Q: How does a binder grip a site where a few exposed hydrophobic side chains sit among many acidic ones? The target is an acyl carrier protein from Micromonospora, and the binder is an 89-residue minibinder.

Target: MRAEVRAFVVEQLADMNYDVEGLDDDTTLGPSGVDLESLALADLSVRVEDRYGLTFADDESEKLALMTVGEFTTMVADRVAEATSDNA

Starting binder: PSREEELRLLLEEYKRELAADRERLGPEEPGTRAHHVLVKVVERAFAMGVRRRLEYLRDVQAQLPGRPEAPQHMVELIEEVIEDAEAAL

Backbone model:
């Protein structure tokens, strides 16, 4: 699951015309790394939500901007796992 | 109702339009995707304090010329939220 999520995220960044060469898990999404602008970050969020059936809270935007690729990938994968858990 | 509340109600109307567009055209259609992204932007802005909301939306507004598929009504809503935030400061 995590590997699939990472591949999807990298694919979406490339689709949005960001440079993904040399990108690793320690690369931040913000200005010191990928440099996602606020609109691009919202766009990535929508793509992830639609792909995995997730919903990010409206007040999470600042947290997302501070994450690395690895942290974002792990958070998404964890939420996908939680959404597929069946607790009776 | 305050100007902010009026704009929040207008956002809710546009969210209903987005839901119809997603159903009719699909979530991946470029105009529908842009509509969804901008709805998300305004929702996030309303979760911020007024000064940060203004800074966030000005940054988004600067990026809109690169997004020709953005629905005009969402572009206008962003402008009105910016103006309201400016008046509050």
């Amino acid at each position: 699951m995590r590997a699939e999520v990472r591949a999807f995220v990298v694919e979406q960044l490339a689709d949005m015309n960001y440079d993904v060469e040399g990108l690793d898990d320690d690369t931040t999404l913000g200005p010191s790394g990928v440099d996602l602008e606020s609109l691009a970050l919202a766009d990535l969020s929508v793509r992830v939500e639609d792909r995995y059936g997730l919903t990010f809270a409206d007040d999470e935007s600042e947290k997302l901007a501070l994450m690395t690729v690895g942290e974002f990938t792990t958070m998404v994968a964890d939420r996908v796992a939680e959404a597929t858990s069946d607790n009776a | 109702p305050s100007r902010e509340e009026e704009l929040r109600l207008l956002l809710e109307e546009y969210k209903r339009e987005l839901a119809a567009d997603r159903e009719r055209l699909g979530p991946e259609e470029p105009g529908t995707r842009a509509h969804h992204v901008l709805v998300k932007v305004v929702e996030r802005a309303f979760a911020m304090g007024v000064r940060r909301r203004l800074e966030y939306l000005r940054d988004v507004q600067a990026q809109l010329p690169g997004r020709p598929e953005a629905p005009q009504h969402m572009v206008e809503l962003i402008e009105e939220v910016i103006e309201d935030a400016e008046a509050a400061l």

A: It has to cover nonpolar surface while leaving the carboxylates with water or polar partners. Every structure and binding effect described here is computed, not measured. Each mutant is built on and compared with the template, the best design so far. Residues are the binder's unless marked as the target's.

Q: What do R44->Y and A47->Q do in helix 2? R44 hydrogen-bonds to target S45 and touches target D58 and S61, while A47 meets target D58.

A: The pair is predicted to be neutral, so the template stays. Y44 hydrogen-bonds to target E62 and Q47 to target D58, perhaps just replacing what arginine offers.

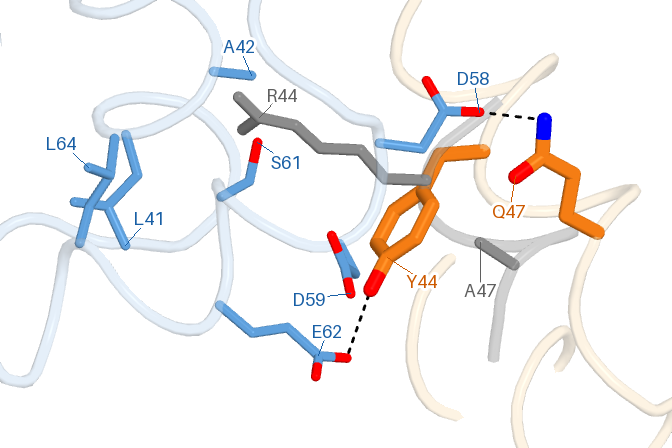
R44->Y and A47->Q near target D58 and E62, with old side chains gray, new ones orange and target residues blue. Only one of the repeated predictions is pictured each time, with dashes for its possible hydrogen bonds; the text follows the consensus of the predictions, so the two can differ.

Q: In helix 3, D59 hydrogen-bonds to target S38, and Q63 lies against target E37 and L39, bonding to the latter's backbone. What about D59->E with Q63->H?

A: The modelled interface improves, and both enter the template. H63 keeps its neighbors without the backbone bond, while E59 both bonds to and rests against target S38. Glutamate's reach may help, but the two effects are not separated.

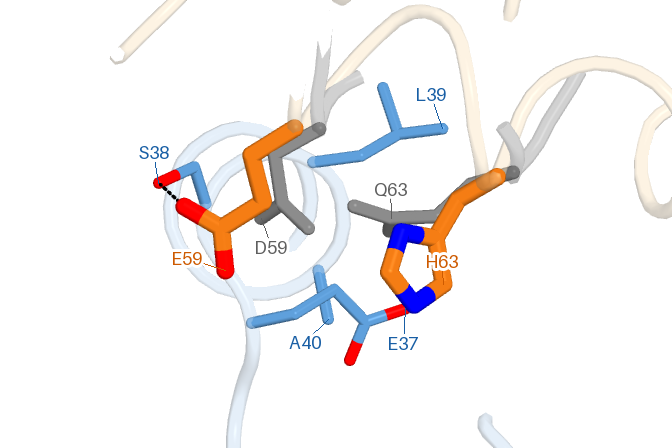
D59->E and Q63->H beside target E37, S38 and L39.

Q: V37 in helix 2 nestles against target A42, D43 and V46. How does V37->Y fare?

A: It is predicted to be strongly deleterious. No reliable binding pose emerges, possibly because the ring is too large for this spot.

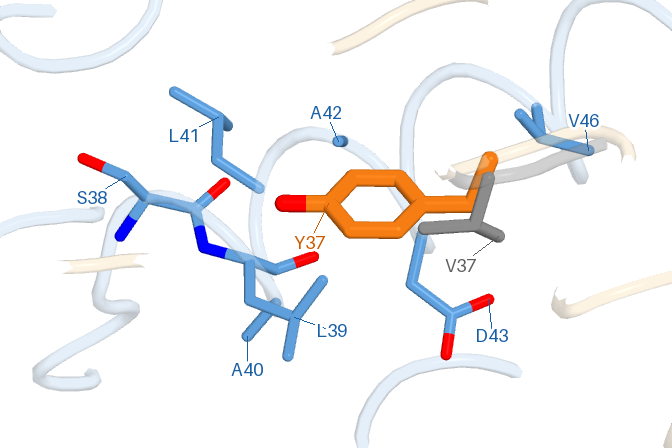
V37->Y, overlaid on the template's pose, near target A42, D43 and V46.

Q: And H63->K, where histidine touches target E37 and L39?

A: The modelled interface is about as good as before, and H63 stays. Lysine touches the same pair, so its positive charge apparently adds little.

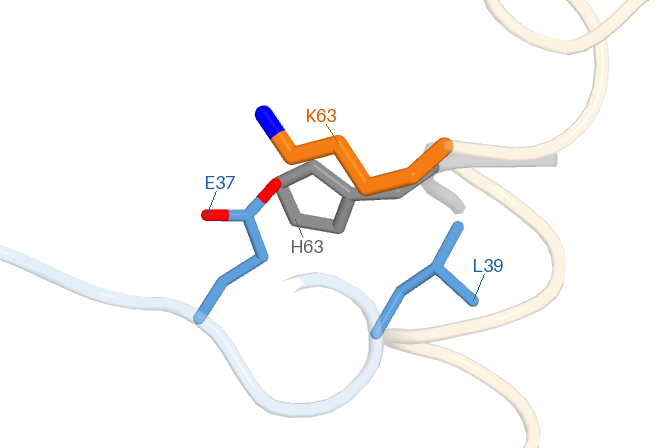
H63->K beside target E37 and L39.

Q: L38 in helix 2 grazes target L39, and V60 in helix 3 contacts target S38 and L39. What follows from L38->G with V60->R?

A: The modelled interface deteriorates sharply, leaving the binder's placement uncertain. Glycine may weaken the helix, or arginine may crowd the target leucine.

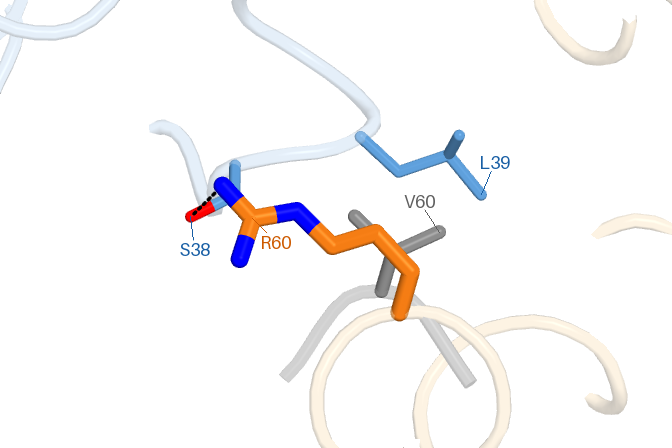
V60->R near target S38 and L39.

Q: R22 in helix 1 forms a salt bridge with target D50. Suppose R22->N accompanies V37->N, at the valine against target A42, D43 and V46?

A: That mutant is predicted to be highly deleterious and cannot be placed with confidence. Losing a charge pair and putting an amide against nonpolar surface could each be costly.

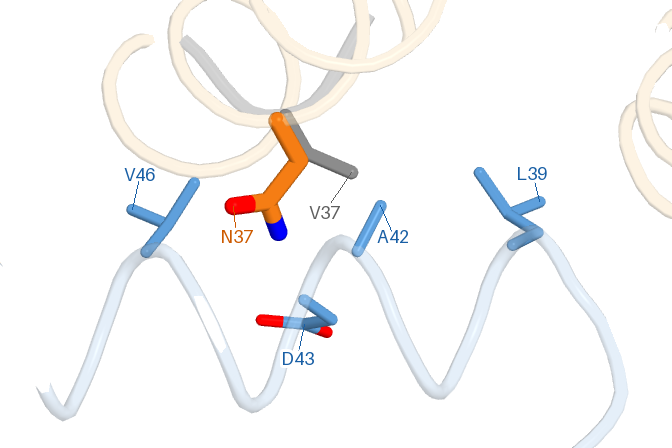
V37->N, overlaid on the template's pose, near target A42, D43 and V46.

Q: What does R44->W do to the position touching target S45, D58 and S61?

A: It is predicted to be beneficial and is carried forward. Tryptophan keeps those neighbors, adds target L41, A42 and L64, and hydrogen-bonds to the backbone of target A57. The indole probably helps by covering hydrophobic surface while still offering a donor.

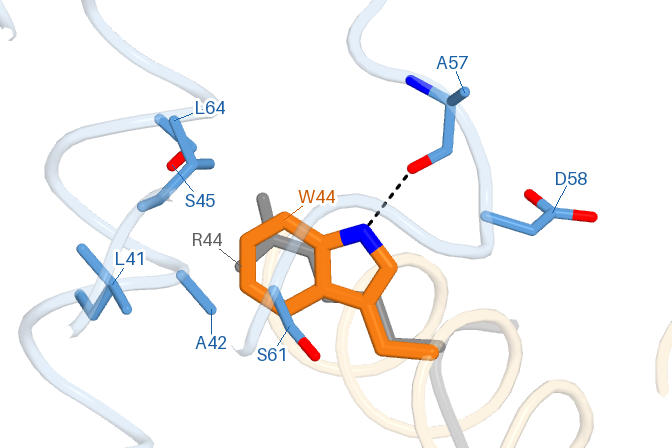
R44->W among target L41, A42, A57 and L64.

Q: Then what of W44->Y at that patch, with E59->R at the bond to target S38?

A: The modelled interface deteriorates greatly. The binder shifts, and neither new residue holds a consistent contact. Tyrosine may cover the patch poorly, and arginine may not suit the serine.

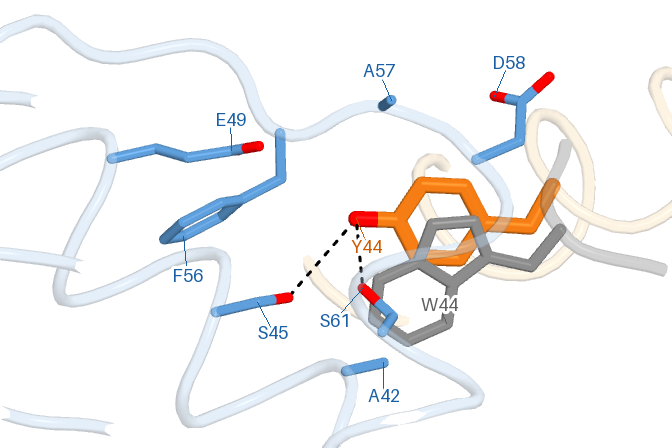
W44->Y near target A42, S45, D58 and S61.

Q: How about R22->Y alone, at the salt bridge to target D50?

A: This is predicted to be strongly deleterious. Tyrosine only brushes target V46 and D50, and some helix 3 contacts disappear, suggesting that the bridge helps seat the binder.

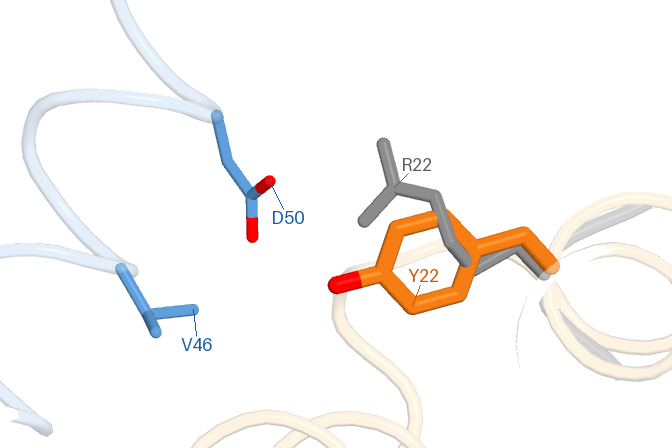
R22->Y beside target V46 and D50.

Q: E59 bonds to target S38, and H63 now touches target E37. What happens with E59->D and H63->W?

A: The modelled interface deteriorates. D59 keeps the bond and both new residues meet target L39, but R67 loses that leucine and its salt bridge to target D43. The indole may be displacing the arginine.

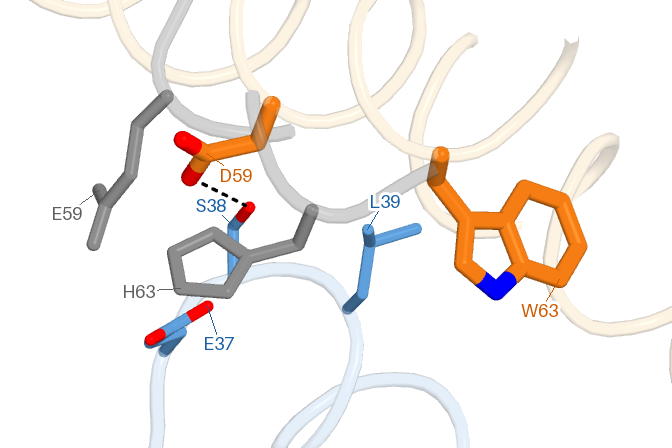
E59->D and H63->W near target E37, S38 and L39.

Q: Take L38->Y, at the faint contact with target L39, and E59->I, at the bond to target S38. What results?

A: Together they are predicted to be severely deleterious. Y38 rests on target L39, but I59 merely skims target E37. Isoleucine's side chain cannot bond to the serine, which may explain part of the cost.

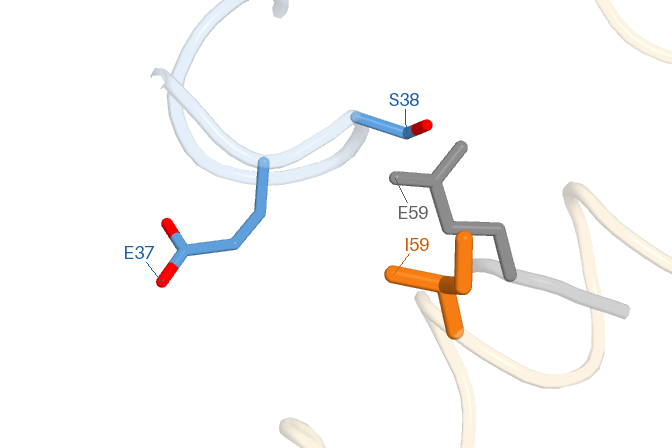
E59->I beside target E37 and S38.

Q: K40 in helix 2 lies on target V46, pairs with target E49 and bonds to the backbone of target F56. M48, in a loop, hardly reaches target S61. What about K40->L with M48->H?

A: The modelled interface deteriorates markedly. L40 touches only target A42, and H48 hydrogen-bonds to target E62. The loss of lysine's polar contacts plausibly outweighs that gain.

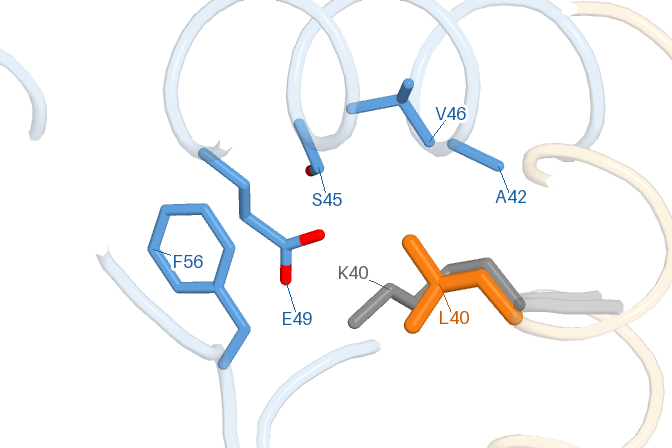
K40->L near target A42, V46, E49 and F56.

Q: In helix 3, Y56 leans on target S38 and H63 on target E37. How do Y56->H and H63->N fare?

A: They are predicted to be beneficial, and this mutant becomes the template. H56 hydrogen-bonds to target S38, N63 stays against target E37, and V37 trades target A42 and V46 for target L39. Another polar partner for the serine may help, though neither substitution is tested alone.

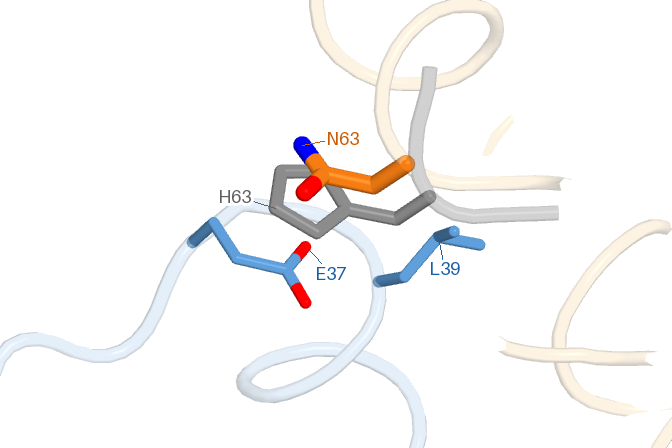
H63->N beside target E37 and L39.

Q: E43 in helix 2 sits near a like charge, target D58. What does E43->S do?

A: The modelled interface deteriorates substantially. Serine scarcely reaches target D58, and R33 loses its contact with target V46 and its salt bridge to target D50. The local contacts do not explain this, since removing repulsion would be expected to help.

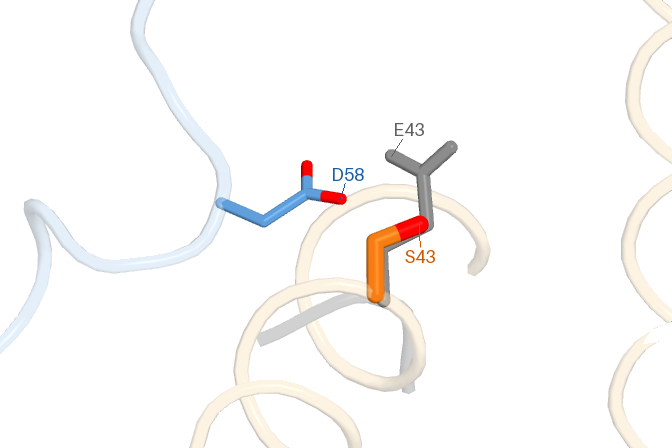
E43->S beside target D58.

Q: And R22->K, at the arginine paired with target D50?

A: It is predicted to be deleterious. Lysine keeps the charge but finds no lasting contact, so arginine's reach and forked tip probably matter.

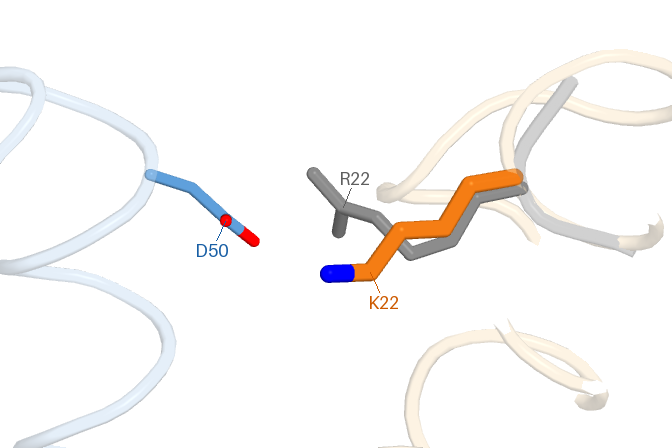
R22->K near target D50.

Q: L38 grazes target L39, while W44 now covers target L41, A42, D58 and S61. What comes of L38->Y with W44->V?

A: The pair is predicted to be very deleterious, with no trustworthy pose. Valine is probably too small to replace the indole, although Y38 may contribute.

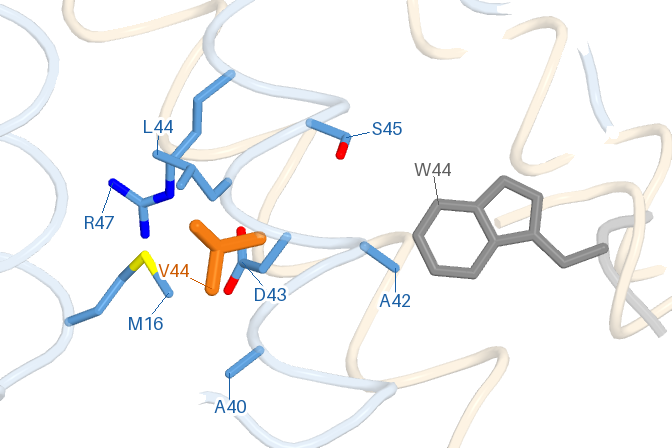
W44->V, overlaid on the template's pose, with target A42, D43 and S45.

Q: H36 in helix 2 touches target V46. R67, in a loop, lies against target L39 and forms a salt bridge with target D43. What about H36->K and R67->Y?

A: Here the modelled interface deteriorates. K36 gains bridges to target E49 and D50, but R33 loses its own to target D50, and Y67 offers target D43 a hydrogen bond without a charge. The new pairs seemingly fail to repay those lost.

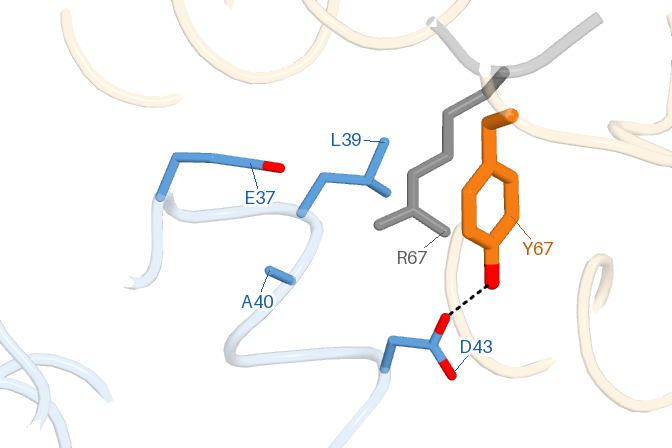
R67->Y beside target L39 and D43.

Q: K40 spans target A42 and V46 and pairs with target E49, while V60 touches target L39. What do K40->N and V60->I bring?

A: The modelled interface deteriorates steeply, and the bound arrangement is uncertain. Asparagine lacks lysine's length and charge, a plausible cause, though isoleucine's extra bulk could also matter.

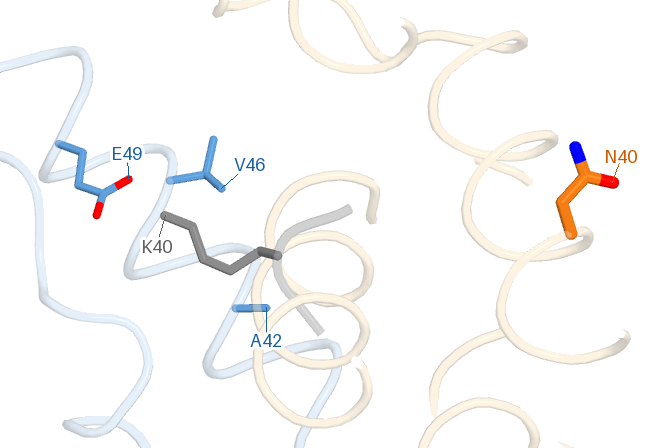
K40->N, overlaid on the template's pose, near target A42, V46 and E49.

Q: What if K40->Q comes with R67->A, at the salt bridges to target E49 and D43 respectively?

A: The combination is predicted to be strongly deleterious and yields no dependable pose. Removing both positive charges probably weakens the attraction to this acidic face.

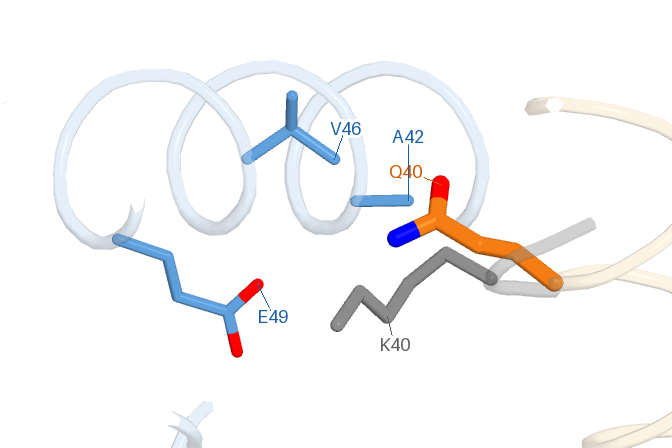
K40->Q, overlaid on the template's pose, near target A42, V46 and E49.

Q: Which design comes out best overall?

A: The template carrying R44->W, Y56->H, D59->E and Q63->N, the last by way of histidine. Its modelled interface improves greatly on the start and is predicted with confidence.

Final binder: PSREEELRLLLEEYKRELAADRERLGPEEPGTRAHHVLVKVVEWAFAMGVRRRLEHLREVQANLPGRPEAPQHMVELIEEVIEDAEAAL

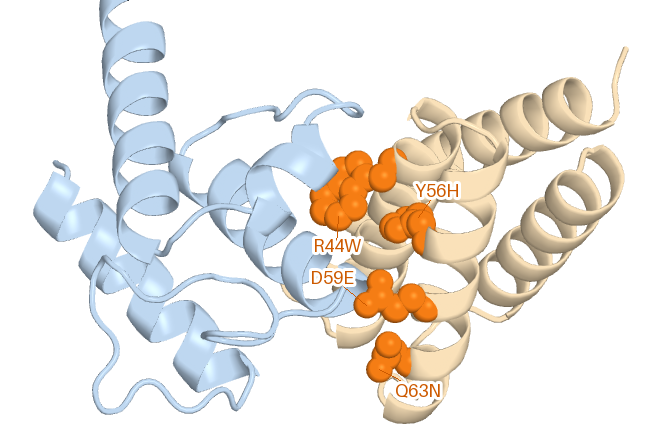
The final complex, with the target pale blue, the binder pale orange and side chains that differ from the start as orange spheres.

Q: So what does this target want from a binder?

A: The predictions favor a hydrophobic center, with tryptophan at 44 over target L41 and A42 and compact valines at 37 and 60 against target L39. Around it they favor long positive side chains: R22, K40 and R67, paired with target D50, E49 and D43. Near target E37 and S38 they favor polar residues, H56, E59 and N63. Single substitutions support the choices at 22, 37 and 44, while the others rest largely on paired changes.

They disfavor a bulky ring at 37, replacing R22 even with lysine, and mutants that strip the charge from 40 or 67 or the hydrogen bond from 59. They also favor keeping E43 despite its acidic neighbor, so an apparent repulsion is not reason enough to remove a residue.